# Mutating a minibinder against an ArsR family regulator

The target is an ArsR family transcriptional regulator from Halobacteria, possibly a single domain of it. Its site is a largely helical surface that mixes hydrophobic and charged side chains.

Target sequence: MSETDTGAADAGPFAEQQRLFTLLSQDTRHLIIQELLGHPAHLMSLAELEYMTGKSQAAIKDQLETLIDAGLLARYTYDPSEGTRDLPSQFYGFTEQGVEVLHDYKYLRGLPVARALYENTRKTEKIERHESAPRPELPDGVADALEFDEPDLDAVDGGTNR

Starting binder sequence: EEEEEEDEEEAEEEEGMGDEPRRRALLRRLLRKLRRAIKRLRKKIKENPEERNELMLELKVVKLDLKFFIRKFPEIISQ

Backbone model:
């Protein structure tokens, strides 16, 4: 039997895509990804994620840890010494690996849906303050990847018609 | 086959609306596009057995997007 090149790295592109889908498809993890994709800064505080997903803070924290351990998300910190009271100091967003994975395996096709979900969710005054709060800059690789996939309502249909 | 031209006409019409009717029209158009994407992916899977595994995963992603769209905007479905 000839050895296939299936070493520890992967079992092929489809197997990796399936593994990533399993990681990203749990209800709360999927919602976290959707809200981050739809957010205008692509960085959200825990309070924003709790409100926009409708999930408990504990559930959000657990799933964020899973996504961070997988290398798809990271915690970004803004210096609170400059902040107004009640503004967040910690934000969650994609890593470069995270956006590359979503781009390569066609998860970014859902960007128009994610943006519509975010833009059409009513926000409280607290959440609006958090959305406007100062926050760190994403790494250039992350910001660039998310800008190149500008939302287009037809992208959801166009990607499937070949 | 002419569904994409119909959507473009609807998008142009909605530009002349106020905020709430325009939001509803956008959400309804998104819902239609999601349902069409599912239908087209099912057809592609049937016609392209060599790409079945990859297309099935794409279908699962679009179905998740639809699932959470319905949860967030149930009023669009019930009208």
């Amino acid at each position: 039997m000839s050895e296939t090149d299936t070493g520890a790295a992967d079992a092929g592109p489809f197997a990796e895509q399936q593994r990533l889908f399993t990681l990203l498809s749990q209800d709360t993890r999927h919602l976290i990804i959707q809200e981050l994709l739809g957010h205008p800064a692509h960085l959200m505080s825990l309070a924003e994620l709790e409100y926009m997903t409708g999930k408990s803070q504990a559930a959000i924290k657990d799933q964020l840890e899973t996504l961070i351990d997988a290398g798809l998300l990271a915690r970004y910190t803004y210096d609170p010494s400059e902040g107004t009271r009640d503004l967040p100091s910690q934000f969650y967003g994609f890593t470069e690996q995270g956006v590359e994975v979503l781009h390569d395996y066609k998860y970014l096709r859902g960007l128009p849906v994610a943006r519509a979900l975010y833009e059409n969710t009513r926000k409280t005054e607290k959440i609006e303050r958090h959305e406007s709060a100062p926050r760190p800059e994403l790494p250039d690789g992350v910001a660039d990847a998310l800008e190149f996939d500008e939302p287009d309502l037809d992208a959801v249909d166009g990607g499937t018609n070949r | 086959e002419e569904e994409e031209e119909e959507d473009e006409e609807e998008a142009e019409e909605e530009e002349g609306m106020g905020d709430e009717p325009r939001r509803r029209a956008l959400l309804r158009r998104l819902l239609r596009k999601l349902r069409r994407a599912i239908k087209r992916l099912r057809k592609k899977i049937k016609e392209n057995p060599e790409e079945r595994n990859e297309l099935m995963l794409e279908l699962k992603v679009v179905k998740l997007d639809l699932k959470f769209f319905i949860r967030k905007f149930p009023e669009i479905i019930s009208q």

The 79-residue minibinder meets this site mainly through its helices 2 and 3. All structures and outcomes here are computed, not measured. Each trial mutates the template, meaning the best design so far.

## Trial 1: F68Y

What does adding a hydroxyl to binder Phe68, in helix 3, do?

Prediction: The mutant ranks worse and is dropped. Tyrosine keeps phenylalanine's packing against target Asp27, His30 and Leu31 and adds a hydrogen bond to Asp27. These contacts leave the decline unexplained.

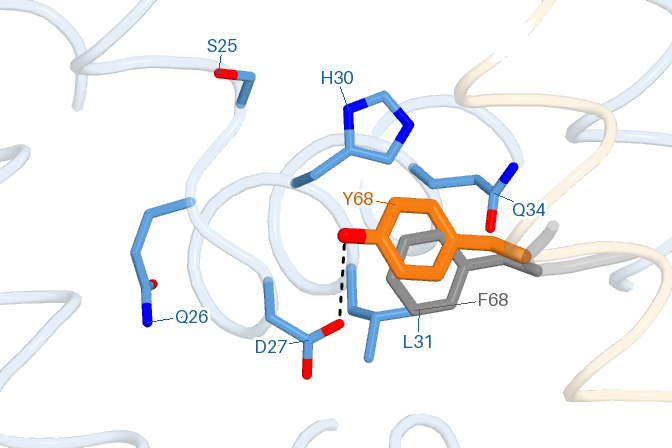
F68Y near target Asp27, His30 and Leu31, with the old side chain gray, the new one orange and target residues blue. The close-ups each come from a single predicted structure, whose polar contacts are dashed; only those that persist from model to model count as bonds in the text.

## Trial 2: R71Y

How does tyrosine compare with binder Arg71, late in helix 3?

Prediction: Predicted binding is greatly improved, and this becomes the template. Arginine forms a salt bridge with target Asp27 but lies near the positive Lys55. Tyrosine instead packs against target Leu31 and hydrogen-bonds to the Thr53 backbone. Relieving repulsion while covering a hydrophobic side chain probably outweighs the lost bridge.

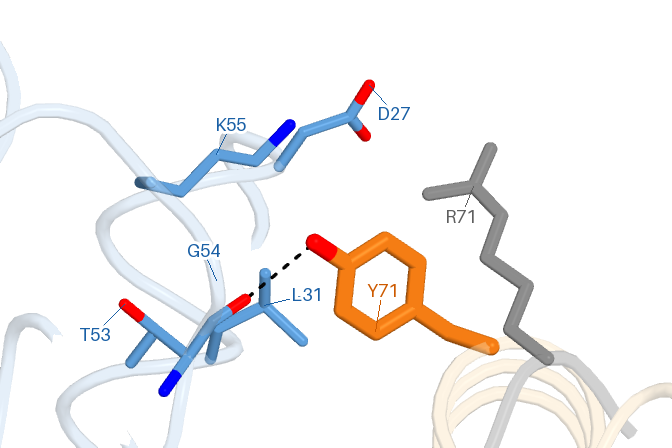
R71Y with target Asp27, Leu31, Thr53 and Lys55.

## Trial 3: F68H

What happens with histidine at binder position 68?

Prediction: The calculation disfavors it, so Phe68 stays. In the new template, phenylalanine rests against target Leu31, Gln34, Glu35 and Leu117, whereas histidine lies against Asp27, His30 and Leu31. The smaller, more polar ring may suit the leucines less well.

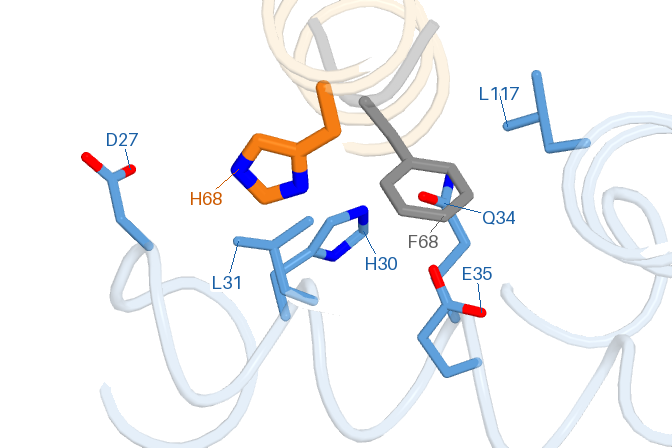
F68H with target His30, Leu31, Glu35 and Leu117.

## Trial 4: L26N

What follows from replacing Leu26 in binder helix 2 with asparagine?

Prediction: The mutant is predicted to bind more weakly and is discarded. Packing on target Leu153 gives way to a hydrogen bond with Asn120. Binder Leu30, Lys33 and Leu34 also lose target Val156, so asparagine, a poor helix former, may unsettle helix 2.

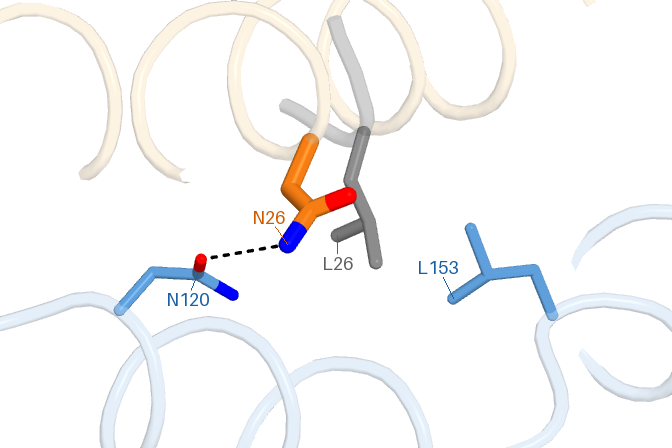
L26N with target Asn120 and Leu153.

## Trial 5: V61A/L64F/K67S

How do these three mutations in binder helix 3 fare together?

Prediction: The combination ranks better and becomes the template. Ala61 keeps valine's contacts with target Lys106 and Tyr107. Phe64 still touches target His30 but exchanges Phe21 for Tyr107, while Ser67 gives up the salt bridge to target Asp27. A smaller residue 61 may make room for the ring one turn away, though no mutation can be credited individually.

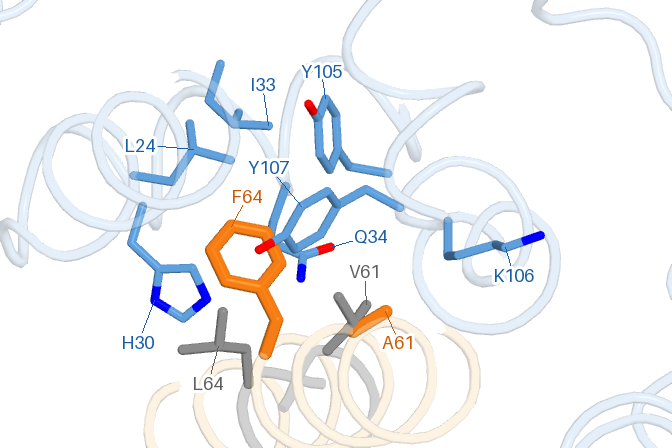
L64F and V61A with target His30, Lys106 and Tyr107.

## Trial 6: L27Q/E54R/K60P

What results from one mutation in binder helix 2 and two in helix 3?

Prediction: Predicted binding is sharply reduced, and the set is rejected. Gln27 hydrogen-bonds to target Asn120, where leucine packs. Arg54 loses glutamate's salt bridge to target Lys106, and Pro60 still touches target Phe21. Both the charge reversal and a helix-breaking proline are plausible causes.

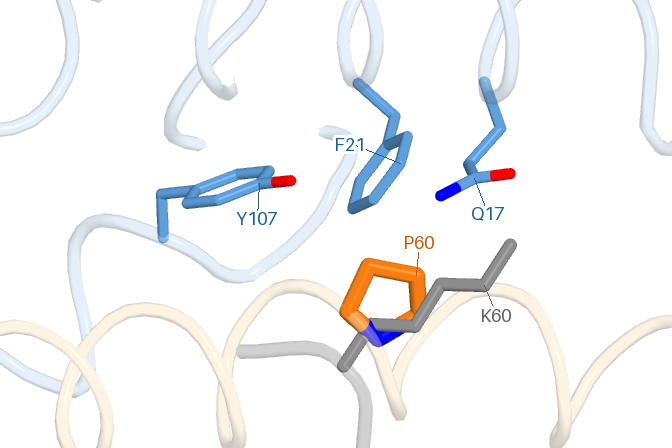
K60P with target Gln17, Phe21 and Tyr107.

## Trial 7: K60Q

What if binder Lys60 alone becomes glutamine?

Prediction: The mutation is predicted to be neutral, so the template stands. Both side chains lie against target Phe21, suggesting that this contact uses their methylene groups and needs no charge.

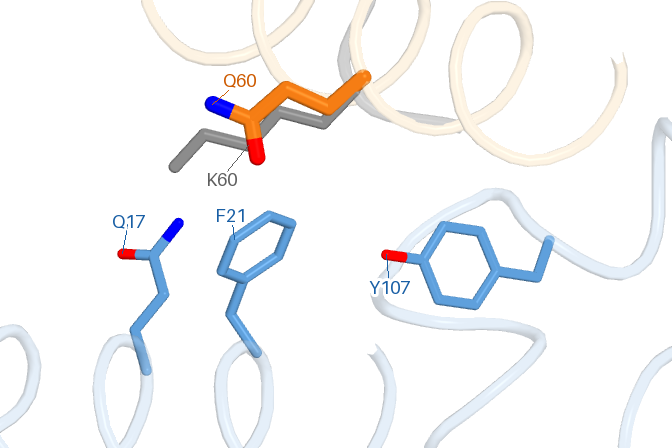
K60Q with target Gln17, Phe21 and Tyr107.

## Trial 8: N53H

How does histidine perform in place of Asn53 in binder helix 3?

Prediction: Predicted binding is essentially unchanged, and Asn53 remains. Packing against target Phe14 is traded for a hydrogen bond to Gln17, apparently an even exchange.

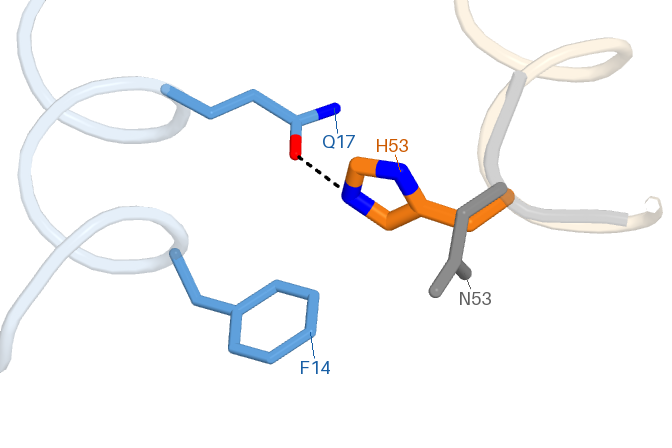
N53H with target Phe14 and Gln17.

## Trial 9: E13A/L26F/F68H

What comes of mutating one position in each binder helix?

Prediction: The mutant ranks about level with the template, which is kept. Position 13 has no steady target contact either way. Phe26 extends leucine's packing from target Leu153 to Ala116 and Asn120. His68 loses target Leu31 but keeps Leu117 and hydrogen-bonds to Glu35. These gains, or the changed template, may offset the histidine penalty of trial 3.

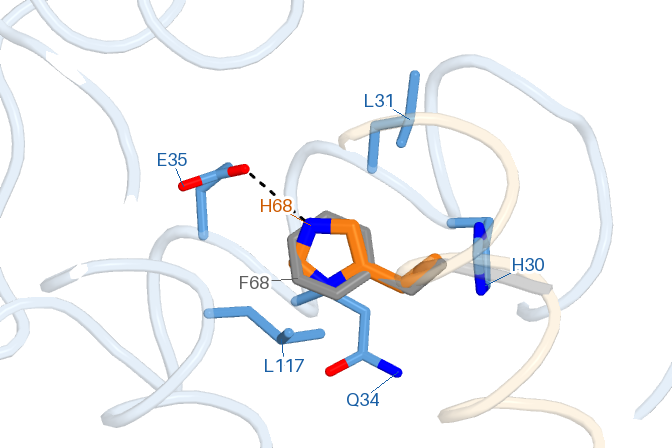
F68H with target Leu31, Gln34, Glu35 and Leu117.

## Trial 10: D65L

What does leucine do in place of Asp65 in binder helix 3?

Prediction: The calculation shows no preference, so Asp65 stays. A hydrogen bond to target Gln34 is replaced by packing on Val113. With polar and hydrophobic partners nearby, either chemistry seems to fit.

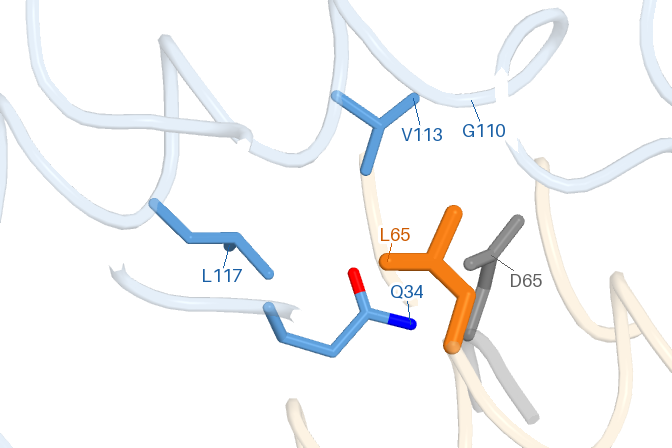
D65L with target Gln34 and Val113.

## Trial 11: R23S/R36H/K60R

How does the binder respond to replacing these three basic residues?

Prediction: The set is predicted to be neutral and is not adopted. Ser23 retains a hydrogen bond to target Asn120 and removes a positive charge near Arg122. His36 loses the salt bridge to target Asp157, and Arg60 keeps the contact with target Phe21. The electrostatic gain and loss may cancel.

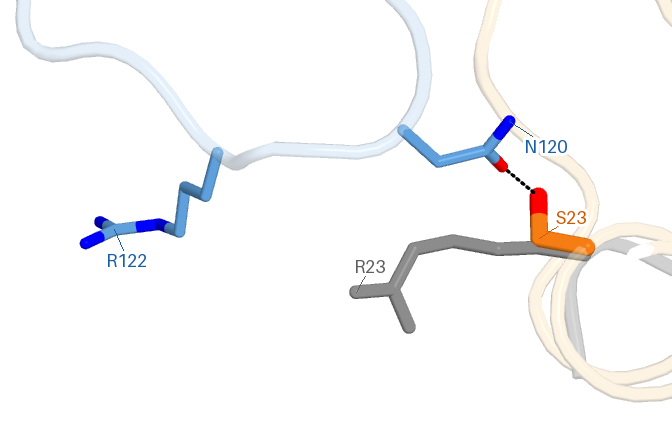
R23S with target Asn120 and Arg122.

## Trial 12: L34Y/K44T/F64T

What happens when these two helix 2 mutations accompany one in helix 3?

Prediction: The mutant ranks far worse and is dropped. Its placement is too uncertain to assign contacts. In the template, Leu34 packs against target Val113 and Val156, Phe64 against target His30 and Tyr107, and Lys44 only grazes the target. Tyrosine may crowd the valines, or threonine may underfill position 64.

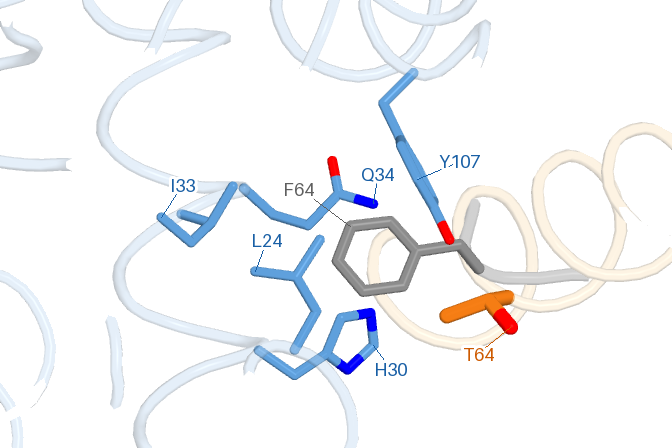
F64T overlaid on the template's pose, with target His30 and Tyr107.

## Trial 13: L26R/F64L/D65T

What if binder Leu64 returns, alongside Arg26 and Thr65?

Prediction: Predicted binding is about the same, so the template holds. Arg26 trades target Leu153 for a hydrogen bond to Asn120, Leu64 exchanges target Tyr107 for Phe21, and Thr65 leaves target Gln34 for Val113. A ring at position 64 thus seems optional in this combination.

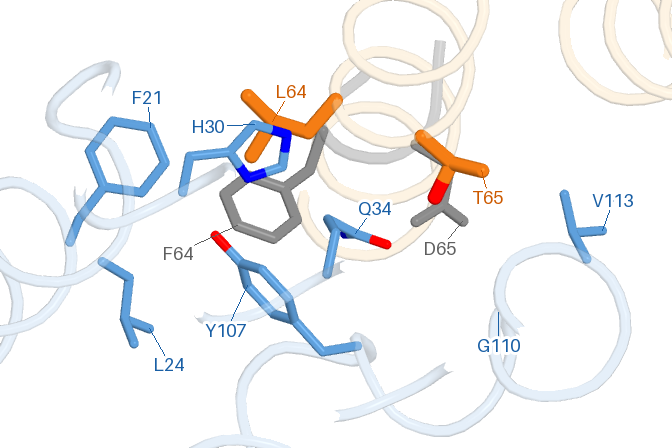
F64L and D65T with target Phe21, His30, Tyr107 and Val113.

## Trial 14: S67K

What does restoring binder Lys67 do?

Prediction: The reversal is predicted to be neutral, and Ser67 is retained. Serine only brushes target His30, while lysine recovers the salt bridge to Asp27. That bridge appears to add little, implying that positions 61 and 64 matter more to the gain in trial 5.

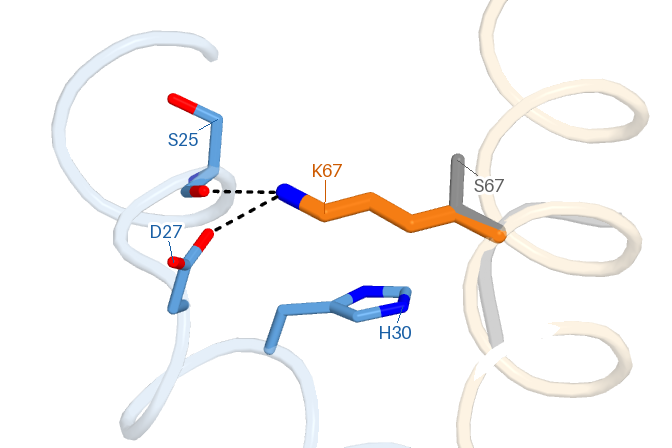
S67K with target Asp27 and His30.

## Trial 15: D65N/F69I/K72F

How do these mutations toward the end of binder helix 3 fare?

Prediction: They are predicted to be strongly deleterious and are rejected. No reliable binding arrangement emerges. In the template, Asp65 hydrogen-bonds to target Gln34 and Phe69 packs on target Leu117. Binder Lys72 forms a salt bridge with target Glu35 and a hydrogen bond to the Met52 backbone, neither possible for phenylalanine. Since position 65 tolerates other residues, 69 and 72 are the likelier causes.

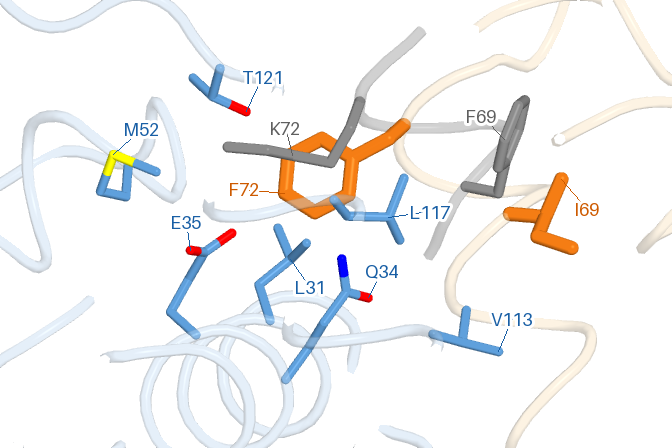
K72F and F69I with target Glu35, Met52 and Leu117.

## Trial 16: E10D

What is the effect of shortening Glu10 in binder helix 1?

Prediction: The ranking is essentially unchanged, and Glu10 stays. Neither acid makes lasting contact with the target, consistent with a position outside the interface.

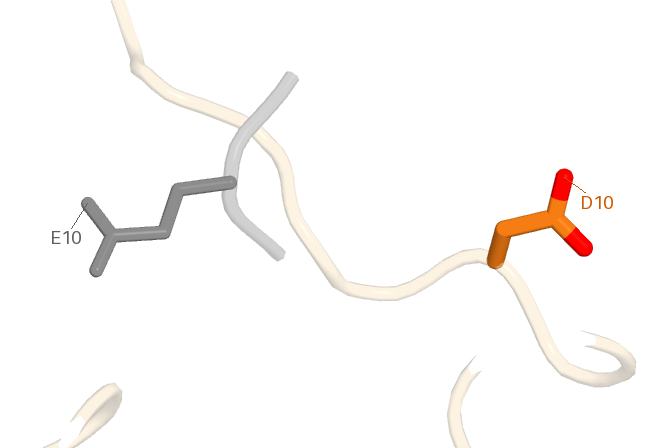
E10D with the old binder overlaid on the new pose and no target residue close enough to draw.

## Trial 17: L27I/L57A/K72A

What follows from isoleucine in binder helix 2 and two alanines in helix 3?

Prediction: The calculation strongly disfavors the mutant, which cannot be placed with confidence and is discarded. In the template, Leu27 rests on target Asn120 and Leu57 on target Gln17 and Tyr105. Alanine lacks both the bulk of Leu57 and the charge of Lys72. The parallel with trial 15 implicates Lys72 without isolating it.

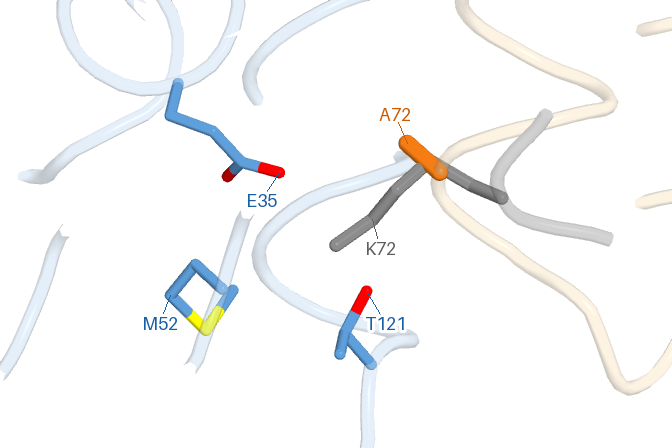
K72A overlaid on the template's pose, with target Glu35, Met52 and Thr121.

## Trial 18: A37L

What does enlarging Ala37 in binder helix 2 do?

Prediction: Predicted binding is unchanged, so alanine is kept. Alanine packs against target Asp157, whereas leucine just reaches Val156. The added bulk apparently finds no pocket to fill.

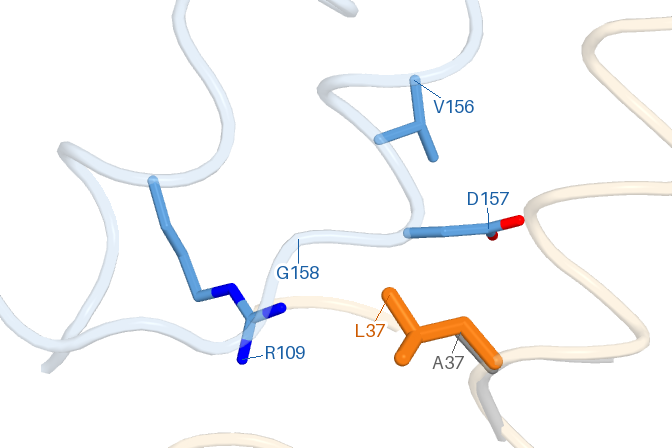
A37L with target Val156 and Asp157.

## The resulting design

The best design carries V61A/L64F/K67S/R71Y. It ranks far better than the start, with a confidently predicted interface.

Final binder sequence: EEEEEEDEEEAEEEEGMGDEPRRRALLRRLLRKLRRAIKRLRKKIKENPEERNELMLELKAVKFDLSFFIYKFPEIISQ

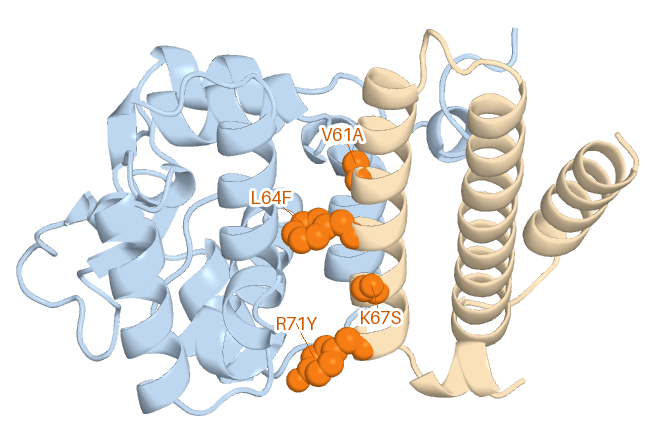
The final complex, with the target pale blue, the binder pale orange and side chains that differ from the start as orange spheres.

## What this target wants

The predictions most clearly favor tyrosine over arginine at binder position 71, against target Leu31 and Thr53. They also favor Phe68 against target Leu31 and Leu117, and alanine at 61 paired with a large hydrophobic residue at 64, near target His30 and Tyr107.

Combined mutations give less direct support for keeping binder Lys72 opposite target Glu35, Glu54 opposite target Lys106, and the hydrophobic side chains of Leu27, Leu34, Leu57 and Phe69. Binder positions 10, 37, 53, 65 and 67 tolerate the alternatives tried, and 60 accepts glutamine.

The calculations disfavor Asn26, Tyr68 and, as a lone mutation, His68 in the binder. They also suggest avoiding proline within helix 3 and removal of the charge at 72. An added hydrogen bond or salt bridge does not by itself ensure tighter predicted binding.